# Redesigning a minibinder against a general stress protein

The target is the general stress protein FMN-binding split barrel domain-containing protein, possibly just one domain of it.

Target sequence: MTDHNHQFWSRLDDINSGMLGVTQDSRLVPMSHYTDRKVGVLWFITAKDTDLARSVASGPQDAMHVVSDGGQGLYARIHGTLSLSDNRAKLDELWNAVASSWFEDGKQDPDVQLLRLDLTEAEVWATGGSMAFLYQIAKSKITGDKPDMGDHYSLTF

Starting minibinder: VSLRRVSRKILRYARRRGFSRSSSRALLLFMLNKLAKRGEKGRRLLSRFNLDSDDDDEAFDAFLSQYADFFRPR

Predicted structure:
């Protein structure tokens, strides 16, 4: 049995970014996600008073993060609850040292806002790359079995 | 090229485009996180631009323009 949970988190961690937005707003914006499998969360760093940060300022909102990455073989609609976070330890962990020199007081710039997406469910399509596709076609012609073109599954968190 | 210089060029780009302080920093944070997650590939990408000059680099501005309007406030 393929461990779909492991597959999802592992491939998602290798993906640079996706498109994030609250569900009541049809706009999605590019956001670099950081995975936290133990907690079931995606973390994001942005600035205060952006449209996205303002949309969750009065409380958590239903949201979606979409990834579409052929190189990693993962296409997913990831649902959850988006909220502000004041977790300074997590912000420090996620923020690389190279960015700290341009904030007025480093990582403590009051304009920086950490967001957390508490995952609830995901619809996932996990595929192989082009070489895996060619292998599966060749194997199917030899064995007569249907090619294994990847997985489609749902996760709950 | 230093990260301080890259950051200054991104903020200058956003200022020329009339971005608010928050929108400018949102663009900056996205671009820095995007490049940081790429590691060596991000460093190689930056080396393709003429970022050591005080002048604006048209190729770098074009690269930034691919993402900038997502961060403009309504």
């Amino acid at each position: 049995m393929t461990d779909h949970n492991h597959q999802f988190w592992s491939r998602l961690d290798d993906i640079n970014s996706g498109m994030l937005g609250v569900t009541q707003d049809s706009r999605l914006v590019p956001m670099s996600h950081y995975t936290d499998r133990k907690v079931g969360v995606l973390w994001f760093i942005t600035a205060k008073d952006t449209d996205l940060a303002r949309s969750v300022a009065s409380g958590p909102q239903d949201a979606m993060h979409v990834v579409s990455d052929g190189g990693q073989g993962l296409y997913a609609r990831i649902h959850g609850t988006l909220s502000l976070s004041d977790n300074r330890a997590k912000l420090d962990e996620l923020w690389n040292a190279v960015a700290s020199s341009w904030f007025e007081d480093g990582k403590q710039d009051p304009d920086v806002q950490l967001l957390r997406l508490d995952l609830t469910e995901a619809e996932v399509w996990a595929t192989g790359g082009s070489m895996a596709f060619l292998y599966q076609i060749a194997k199917s012609k030899i064995t007569g079995d249907k090619p294994d073109m990847g997985d489609h599954y749902s996760l709950t968190f | 090229v230093s990260l301080r210089r890259v950051s200054r060029k991104i903020l200058r780009y956003a200022r020329r485009r009339g971005f608010s302080r928050s929108s400018s920093r949102a663009l900056l944070l996205f671009m820095l996180n995007k490049l940081a997650k790429r590691g060596e590939k991000g460093r190689r990408l930056l080396s393709r631009f003429n970022l050591d000059s005080d002048d604006d680099d048209e190729a770098f501005d074009a690269f930034l323009s691919q993402y900038a309007d997502f961060f403009r406030p309504r």

All structures here were computed rather than measured, and every effect on binding is a prediction based on how a model rated the interface.

## P73D

The first variant carried P73D, and its predicted binding was about the same as that of the starting design, our initial template. P73, in the binder's C-terminal loop, had only grazed the target's D51. Aspartate put a negative charge close to that acidic residue. Such a pairing would normally repel, but a chain end may have enough freedom to accommodate it. The replacement was not kept.

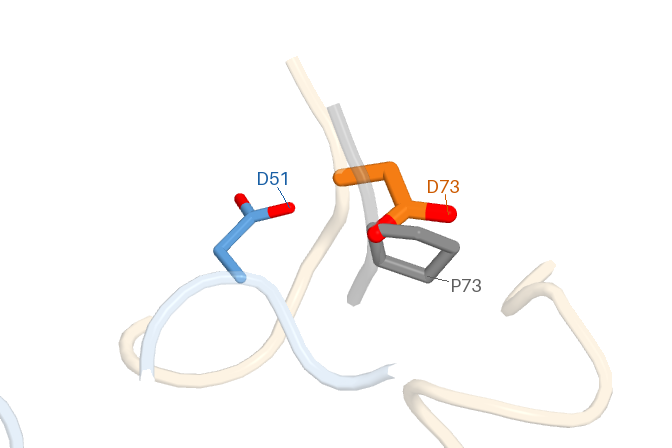
P73D beside the target's D51, with the old side chain in gray, the new one in orange and the target in blue. The close-ups each come from a single predicted structure, whose polar contacts are dashed; the text counts only contacts that most of the models share.

## L3R

With L3R, in the binder's first helix, the modelled interaction was essentially unchanged. Leucine had made only glancing contact with the target's A99. The longer arginine rested against the target's S101 and W102 and hydrogen-bonded to the S101 backbone, while the binder's R4 gained a salt bridge to the target's E104.

These additions brought no clear benefit, perhaps because exposed polar groups give up good interactions with water to pair with each other. The template kept L3.

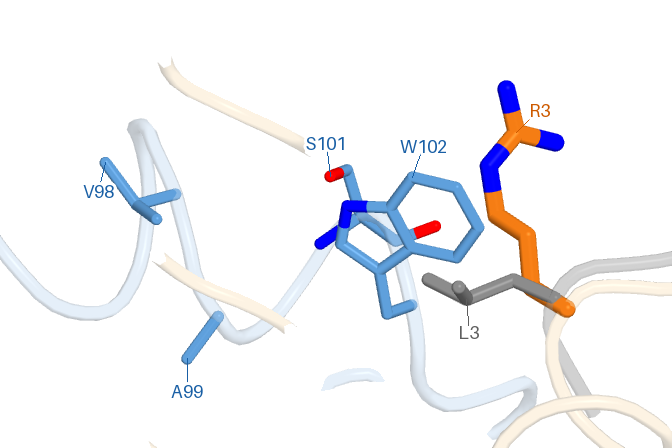
L3R with the target's V98, A99, S101 and W102.

## L29F, L32F, K37R and F70L

Combining L29F, L32F, K37R and F70L gave a poorer predicted binder, which the model could not place reliably on the target.

In the template, L29 on helix 2 sat against a largely nonpolar patch formed by the target's T46, A47, W95 and V112. Further along that helix, K37 lay against the target's N16 and Y34 and hydrogen-bonded to the backbone of I15, N16 and H33. F70, on helix 4, covered the target's M19 and P30, while L32 had no consistent partner. Phenylalanine may have crowded the L29 site, or arginine may have fitted the backbone oxygens less well than lysine, but the variant could not separate these possibilities. It was dropped.

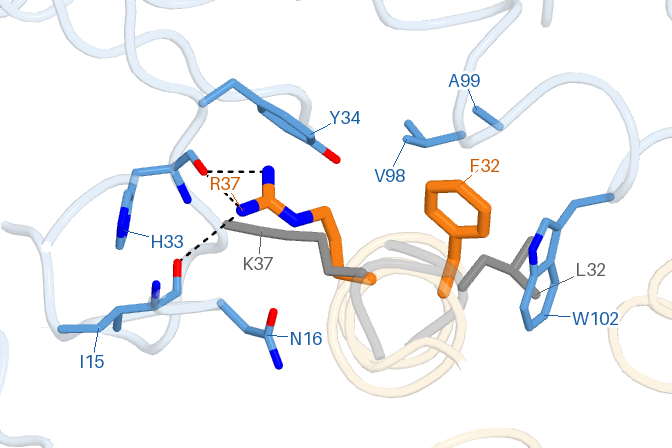
K37R and L32F with target residues including N16, H33, Y34, V98 and W102.

## S7A, A26V, K34P and R74G

The modelled interaction got weaker with S7A, A26V, K34P and R74G, and no dependable binding arrangement emerged.

On the binder, S7 had made no regular contact, and A26 had just brushed the target's T46, A47 and T50. K34 had formed a backbone hydrogen bond with the target's N16, and the terminal R74 had leaned on the target's R27 despite their matching charges. Proline is a natural suspect, since it lacks the amide hydrogen that a helix needs and could have kinked helix 2. The branched valine may also have been too bulky. Neither idea was tested alone, and the template stayed as it was.

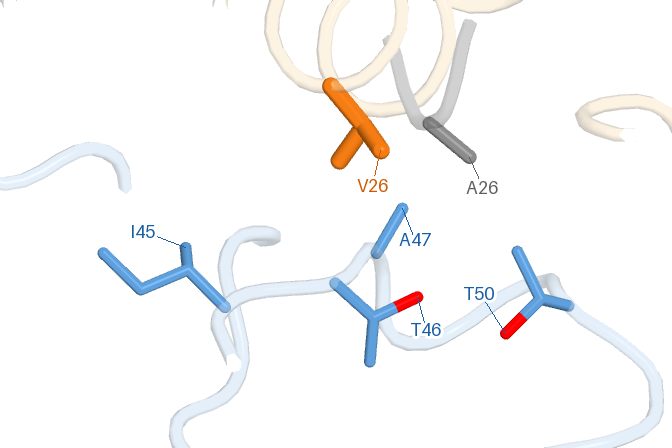
A26V with the target's I45, T46, A47 and T50.

## R25Y, F30E, F70L and F71W

Next came R25Y, F30E, F70L and F71W, which together weakened predicted binding and left the binder's position uncertain.

R25, on helix 2, had formed a salt bridge with the target's D109 and rested on D111, and tyrosine could not supply its positive charge. The binder's F30, F70 and F71 had all gathered around the target's P30, with F30 also reaching the target's M31. Aromatic rings pack well against proline, so introducing a charged glutamate while resizing the other rings plausibly disrupted this greasy cluster. None of the replacements was retained.

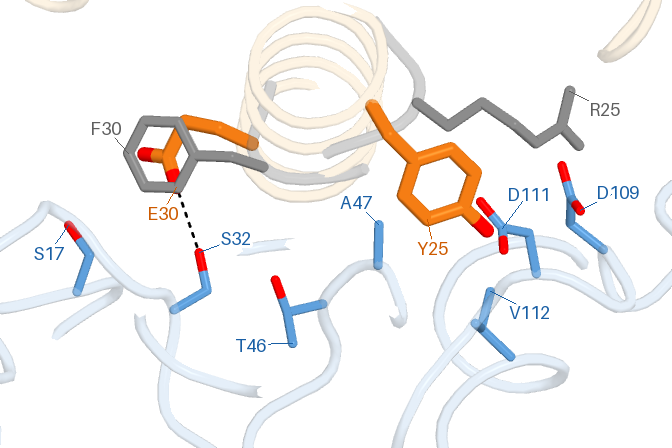
R25Y and F30E with target residues including S17, S32, D109 and D111.

## F70L

F70L by itself made a poorer predicted binder, again without a trustworthy placement. Leucine is hydrophobic too, but it is smaller and lacks the flat face that phenylalanine had presented to the target's M19 and P30. Being nonpolar was apparently not enough here.

This replacement could have accounted for the decline in both earlier combinations that contained it, though that did not show their other edits to be harmless. F70 stayed.

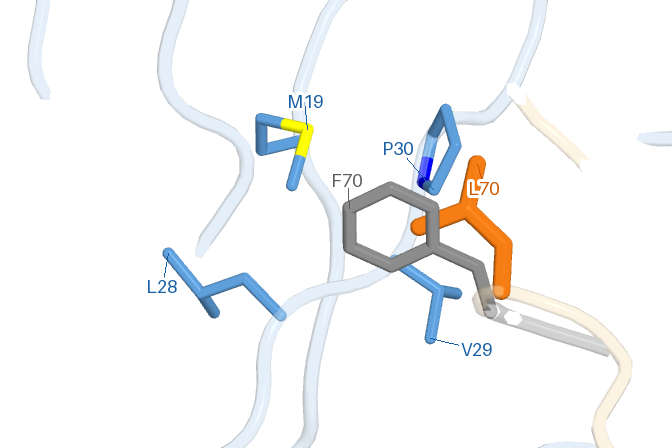
F70L, laid onto the template's pose, with the target's M19, L28, V29 and P30.

## R21E, R25Q, F30Q and F70V

A variant with R21E, R25Q, F30Q and F70V had a weaker modelled interaction, and its docking was unresolved.

R21, on the binder's helix 2, had formed a salt bridge with the target's D111. Glutamate reversed that charge, and glutamine neutralized R25, the partner of the target's D109. Meanwhile, the rings of F30 and F70 around the target's P30 gave way to a polar amide and a short valine. Lost charge pairing and lost packing could both have contributed, and the set was discarded.

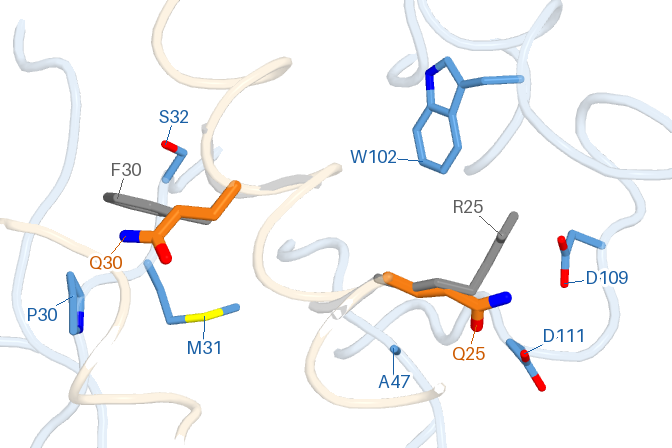
R25Q and F30Q, laid onto the template's pose, with target residues including P30, M31, D109 and D111.

## R25L, L28F, F30M and N33W

R25L, L28F, F30M and N33W also produced a poorer predicted binder, for which the model found no convincing fit.

All of these sat on helix 2. The binder's N33 had touched and hydrogen-bonded to the target's Y34, and tryptophan demanded far more room there. Leucine removed the charge that R25 had offered the target's D109, and flexible methionine replaced the F30 ring beside the target's P30 and M31. The binder's L28 had had no lasting contact to lose. Large hydrophobic side chains may have been poor substitutes for specific polar pairings, though no single edit could be blamed. The template was unchanged.

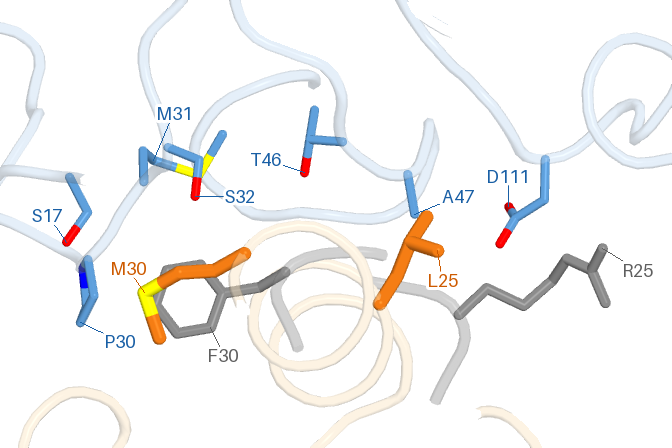
R25L and F30M with target residues including P30, M31, A47 and D111.

## L28V, N33W, A36E and K37L

Predicted binding fell with L28V, N33W, A36E and K37L, and the complex could not be modelled with confidence.

Neither L28 nor A36 of the binder had been in regular contact with the target. Leucine at 37, however, had no amino group to continue lysine's hydrogen bonds to the target backbone, and tryptophan again displaced the small amide beside the target's Y34. Both variants containing N33W fared poorly, which hinted at limited space without proving it. These edits were left behind.

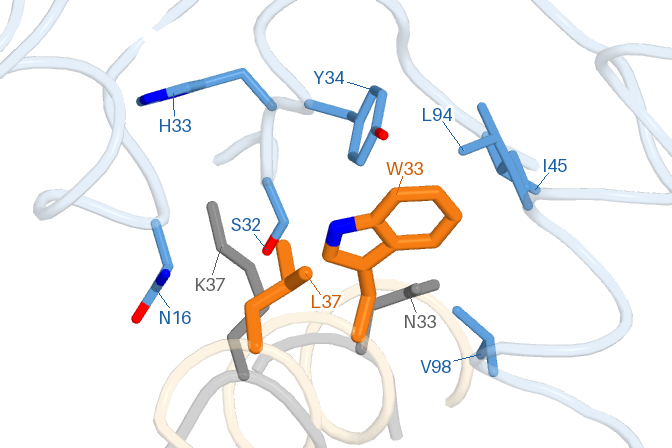
N33W and K37L with target residues including N16, S32, H33, Y34 and V98.

## S7A

On its own, S7A left the modelled interaction at about the same strength. Neither serine nor alanine at this helix 1 position engaged the target consistently. Elsewhere, the binder's R74 picked up a backbone hydrogen bond with the target's D51, to no evident effect.

S7A was therefore unlikely to have driven the decline of the earlier combination that included it. The template kept serine.

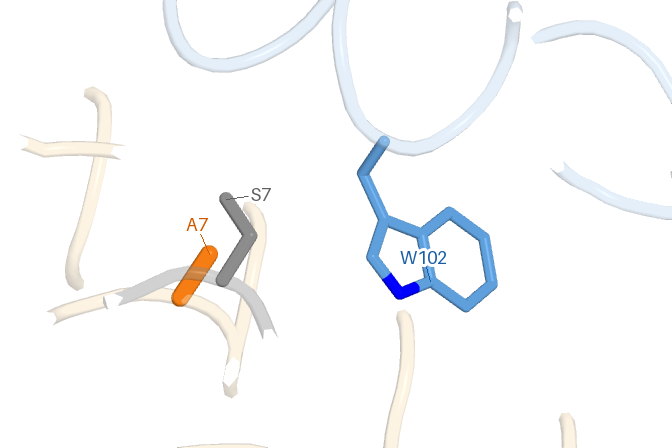
S7A with the target's W102.

## F30Y

The F30Y variant was neither a better nor a poorer predicted binder. Tyrosine preserved the packing against the target's P30 and M31 and added a hydrogen bond to S17, while the binder's K34 lost its backbone hydrogen bond with the target's N16.

Position 30 thus tolerated a hydroxyl when the ring remained. The non-aromatic replacements had all come in weaker variants, but always alongside other edits. F30Y was not adopted.

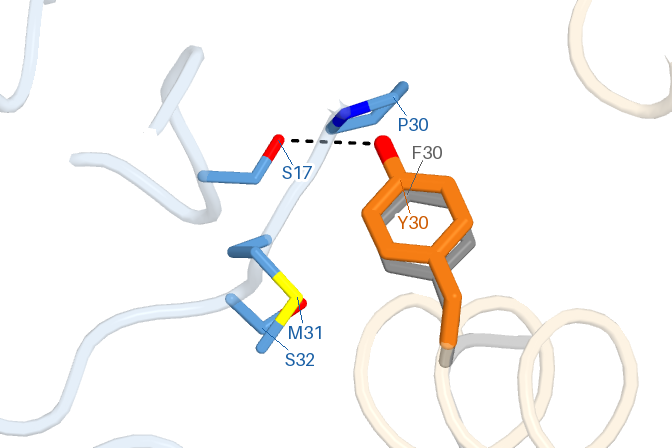
F30Y with the target's S17, P30, M31 and S32.

## F70W

Enlarging the ring with F70W weakened the modelled interaction and left no well-defined binding mode. Tryptophan is aromatic, but its fused rings may not have fitted where phenylalanine met the target's M19 and P30. Together with F70L, this suggested that the site was sensitive to size and shape in both directions. Phenylalanine remained.

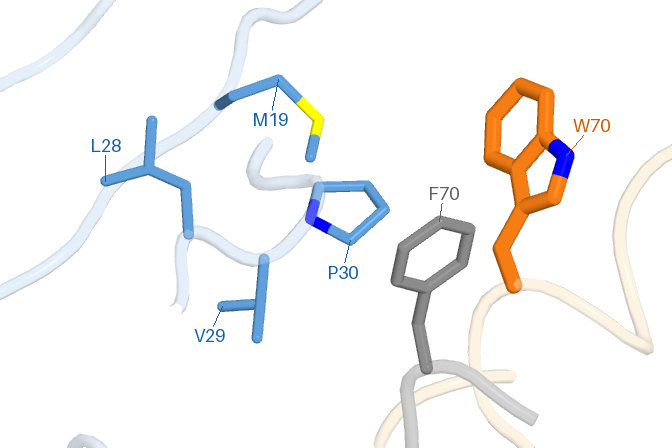
F70W with the target's M19, L28, V29 and P30.

## L28E

L28E, in the binder's helix 2, gave a better predicted binder. Leucine had made no persistent contact, and glutamate brought a negative charge near the target's acidic D109. The binder's R25 also stopped packing on the target's D111, and K34 lost its backbone hydrogen bond with the target's N16.

These contacts did not explain the gain. One possibility is that glutamate steadied the helix of this very basic binder by pairing with a nearby arginine. The variant became the new template.

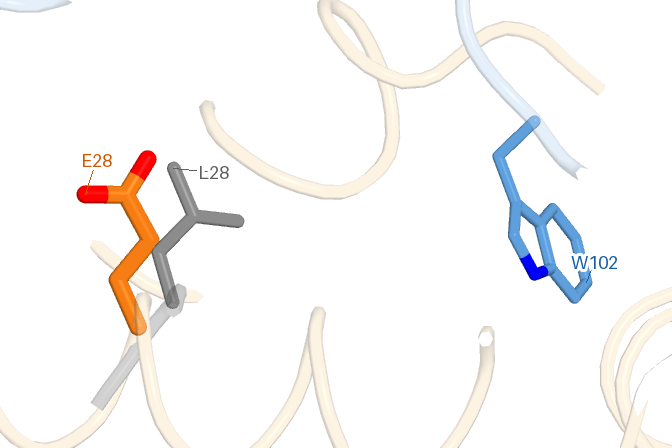
L28E with the target's W102.

## R25N

On the L28E template, R25N made the modelled interaction much weaker, and the binder no longer had a reliable position. Arginine had been forming a salt bridge with the target's D109, and asparagine is both neutral and much shorter.

R25 had previously been replaced only in combinations, so this was direct evidence that the position mattered. Its charge, its reach or both probably suited this acidic target loop. R25 was retained.

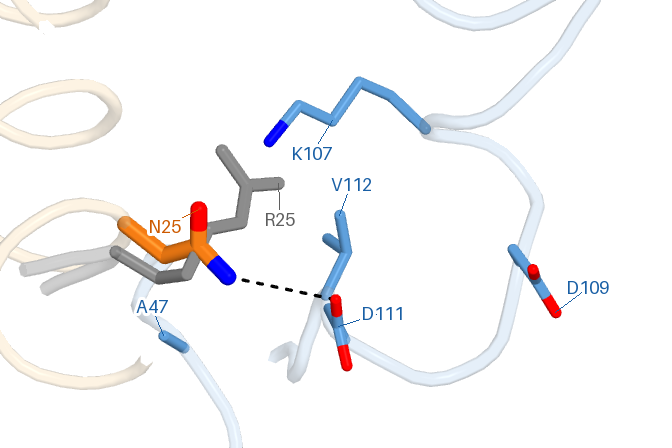
R25N with the target's A47, K107, D109, D111 and V112.

## F70L with E28 in place

Repeating F70L on the L28E template again gave a poorer predicted binder, although this time the complex could be modelled. Leucine still touched the target's P30 but had lost phenylalanine's contact with M19, and the binder's R74 came away from the target's R27.

The binder's V1, V6 and L32 gained packing against the target's F103, which apparently did not compensate. The result supported the idea that position 70 needed to span both M19 and P30, and the template kept F70.

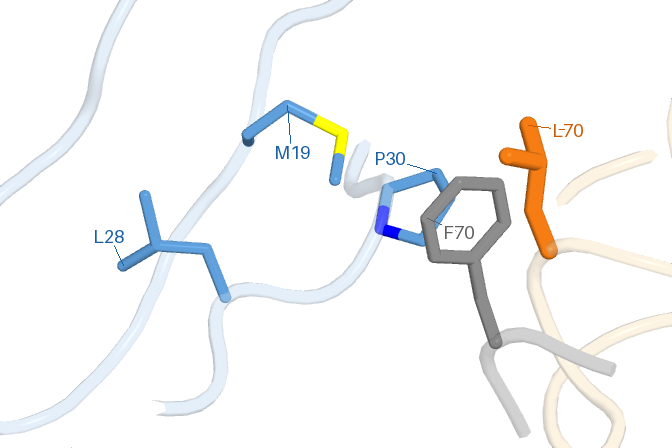
F70L with the target's M19, L28 and P30.

## S22A, M31V, N33Q and K34F

With S22A, M31V, N33Q and K34F, all on helix 2, the design became a far better predicted binder.

The clearest contact change was at position 33. In the template, asparagine had only hydrogen-bonded to the target's Y34. Glutamine, one methylene longer, kept that bond, reached the backbone of the target's I45 and packed against S32, Y34 and V98. A slender polar side chain may have fitted where tryptophan's bulk did not.

Alanine at 22 gave up serine's hydrogen bond to the target's D49 backbone but still rested on D49 and T50. Position 31 stayed out of regular contact, and phenylalanine at 34 only skimmed the target's S32, as lysine had. Elsewhere on the binder, R25 gained packing on the target's A47 and L32 on F103, while K37 lost its hydrogen bond to the I15 backbone.

Q33 offered the most visible explanation, but no variant isolated it, so the credit belonged to the group. All were carried forward.

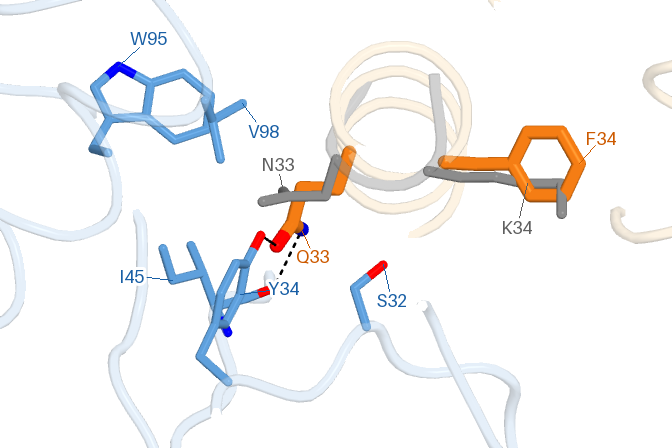
N33Q and K34F with the target's S32, Y34, I45, W95 and V98.

## The resulting design

That variant was the best overall, with a confidently modelled interface and far stronger predicted binding than the starting design. It carried S22A, L28E, M31V, N33Q and K34F.

Final sequence: VSLRRVSRKILRYARRRGFSRASSRALELFVLQFLAKRGEKGRRLLSRFNLDSDDDDEAFDAFLSQYADFFRPR

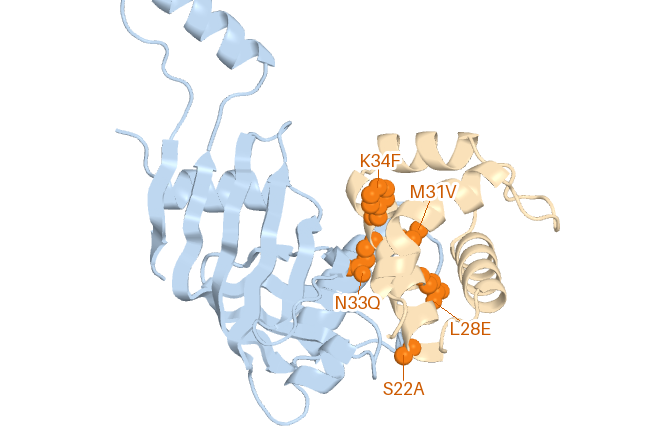
The whole final complex, with the target in pale blue, the binder in pale orange and the side chains that differ from the start as orange spheres.

## What this target wants from a binder

The predictions favored an interface built on helix 2 and supported by aromatic residues on helix 4. Phenylalanine at binder position 70, covering the target's M19 and P30, beat both leucine and tryptophan. F30 and F71 completed that cluster, with tyrosine tolerated at 30. Arginine at 25 was strongly preferred to asparagine, although in the final model it packed on the target's A47 and no longer showed the D109 salt bridge.

The best model also placed leucine at 29 against the target's T46, A47, W95 and V112, glutamine at 33 between Y34 and the I45 backbone, and lysine at 37 against the N16 and H33 backbone. The binder's L3, L32, A36, R43 and L46 packed around the target's V98, W102 and F103. The value of these contacts rested on structures and combined edits, whereas glutamate at 28 helped on its own, for unclear reasons.

The predictions argued against resizing F70 or swapping R25 for a short neutral residue. More tentatively, they disfavored losing the ring at 30, tryptophan at 33, removing K37's amino group and putting proline inside helix 2. Extra polar contacts from binder positions 3, 30 and 74 brought no clear gain in predicted binding.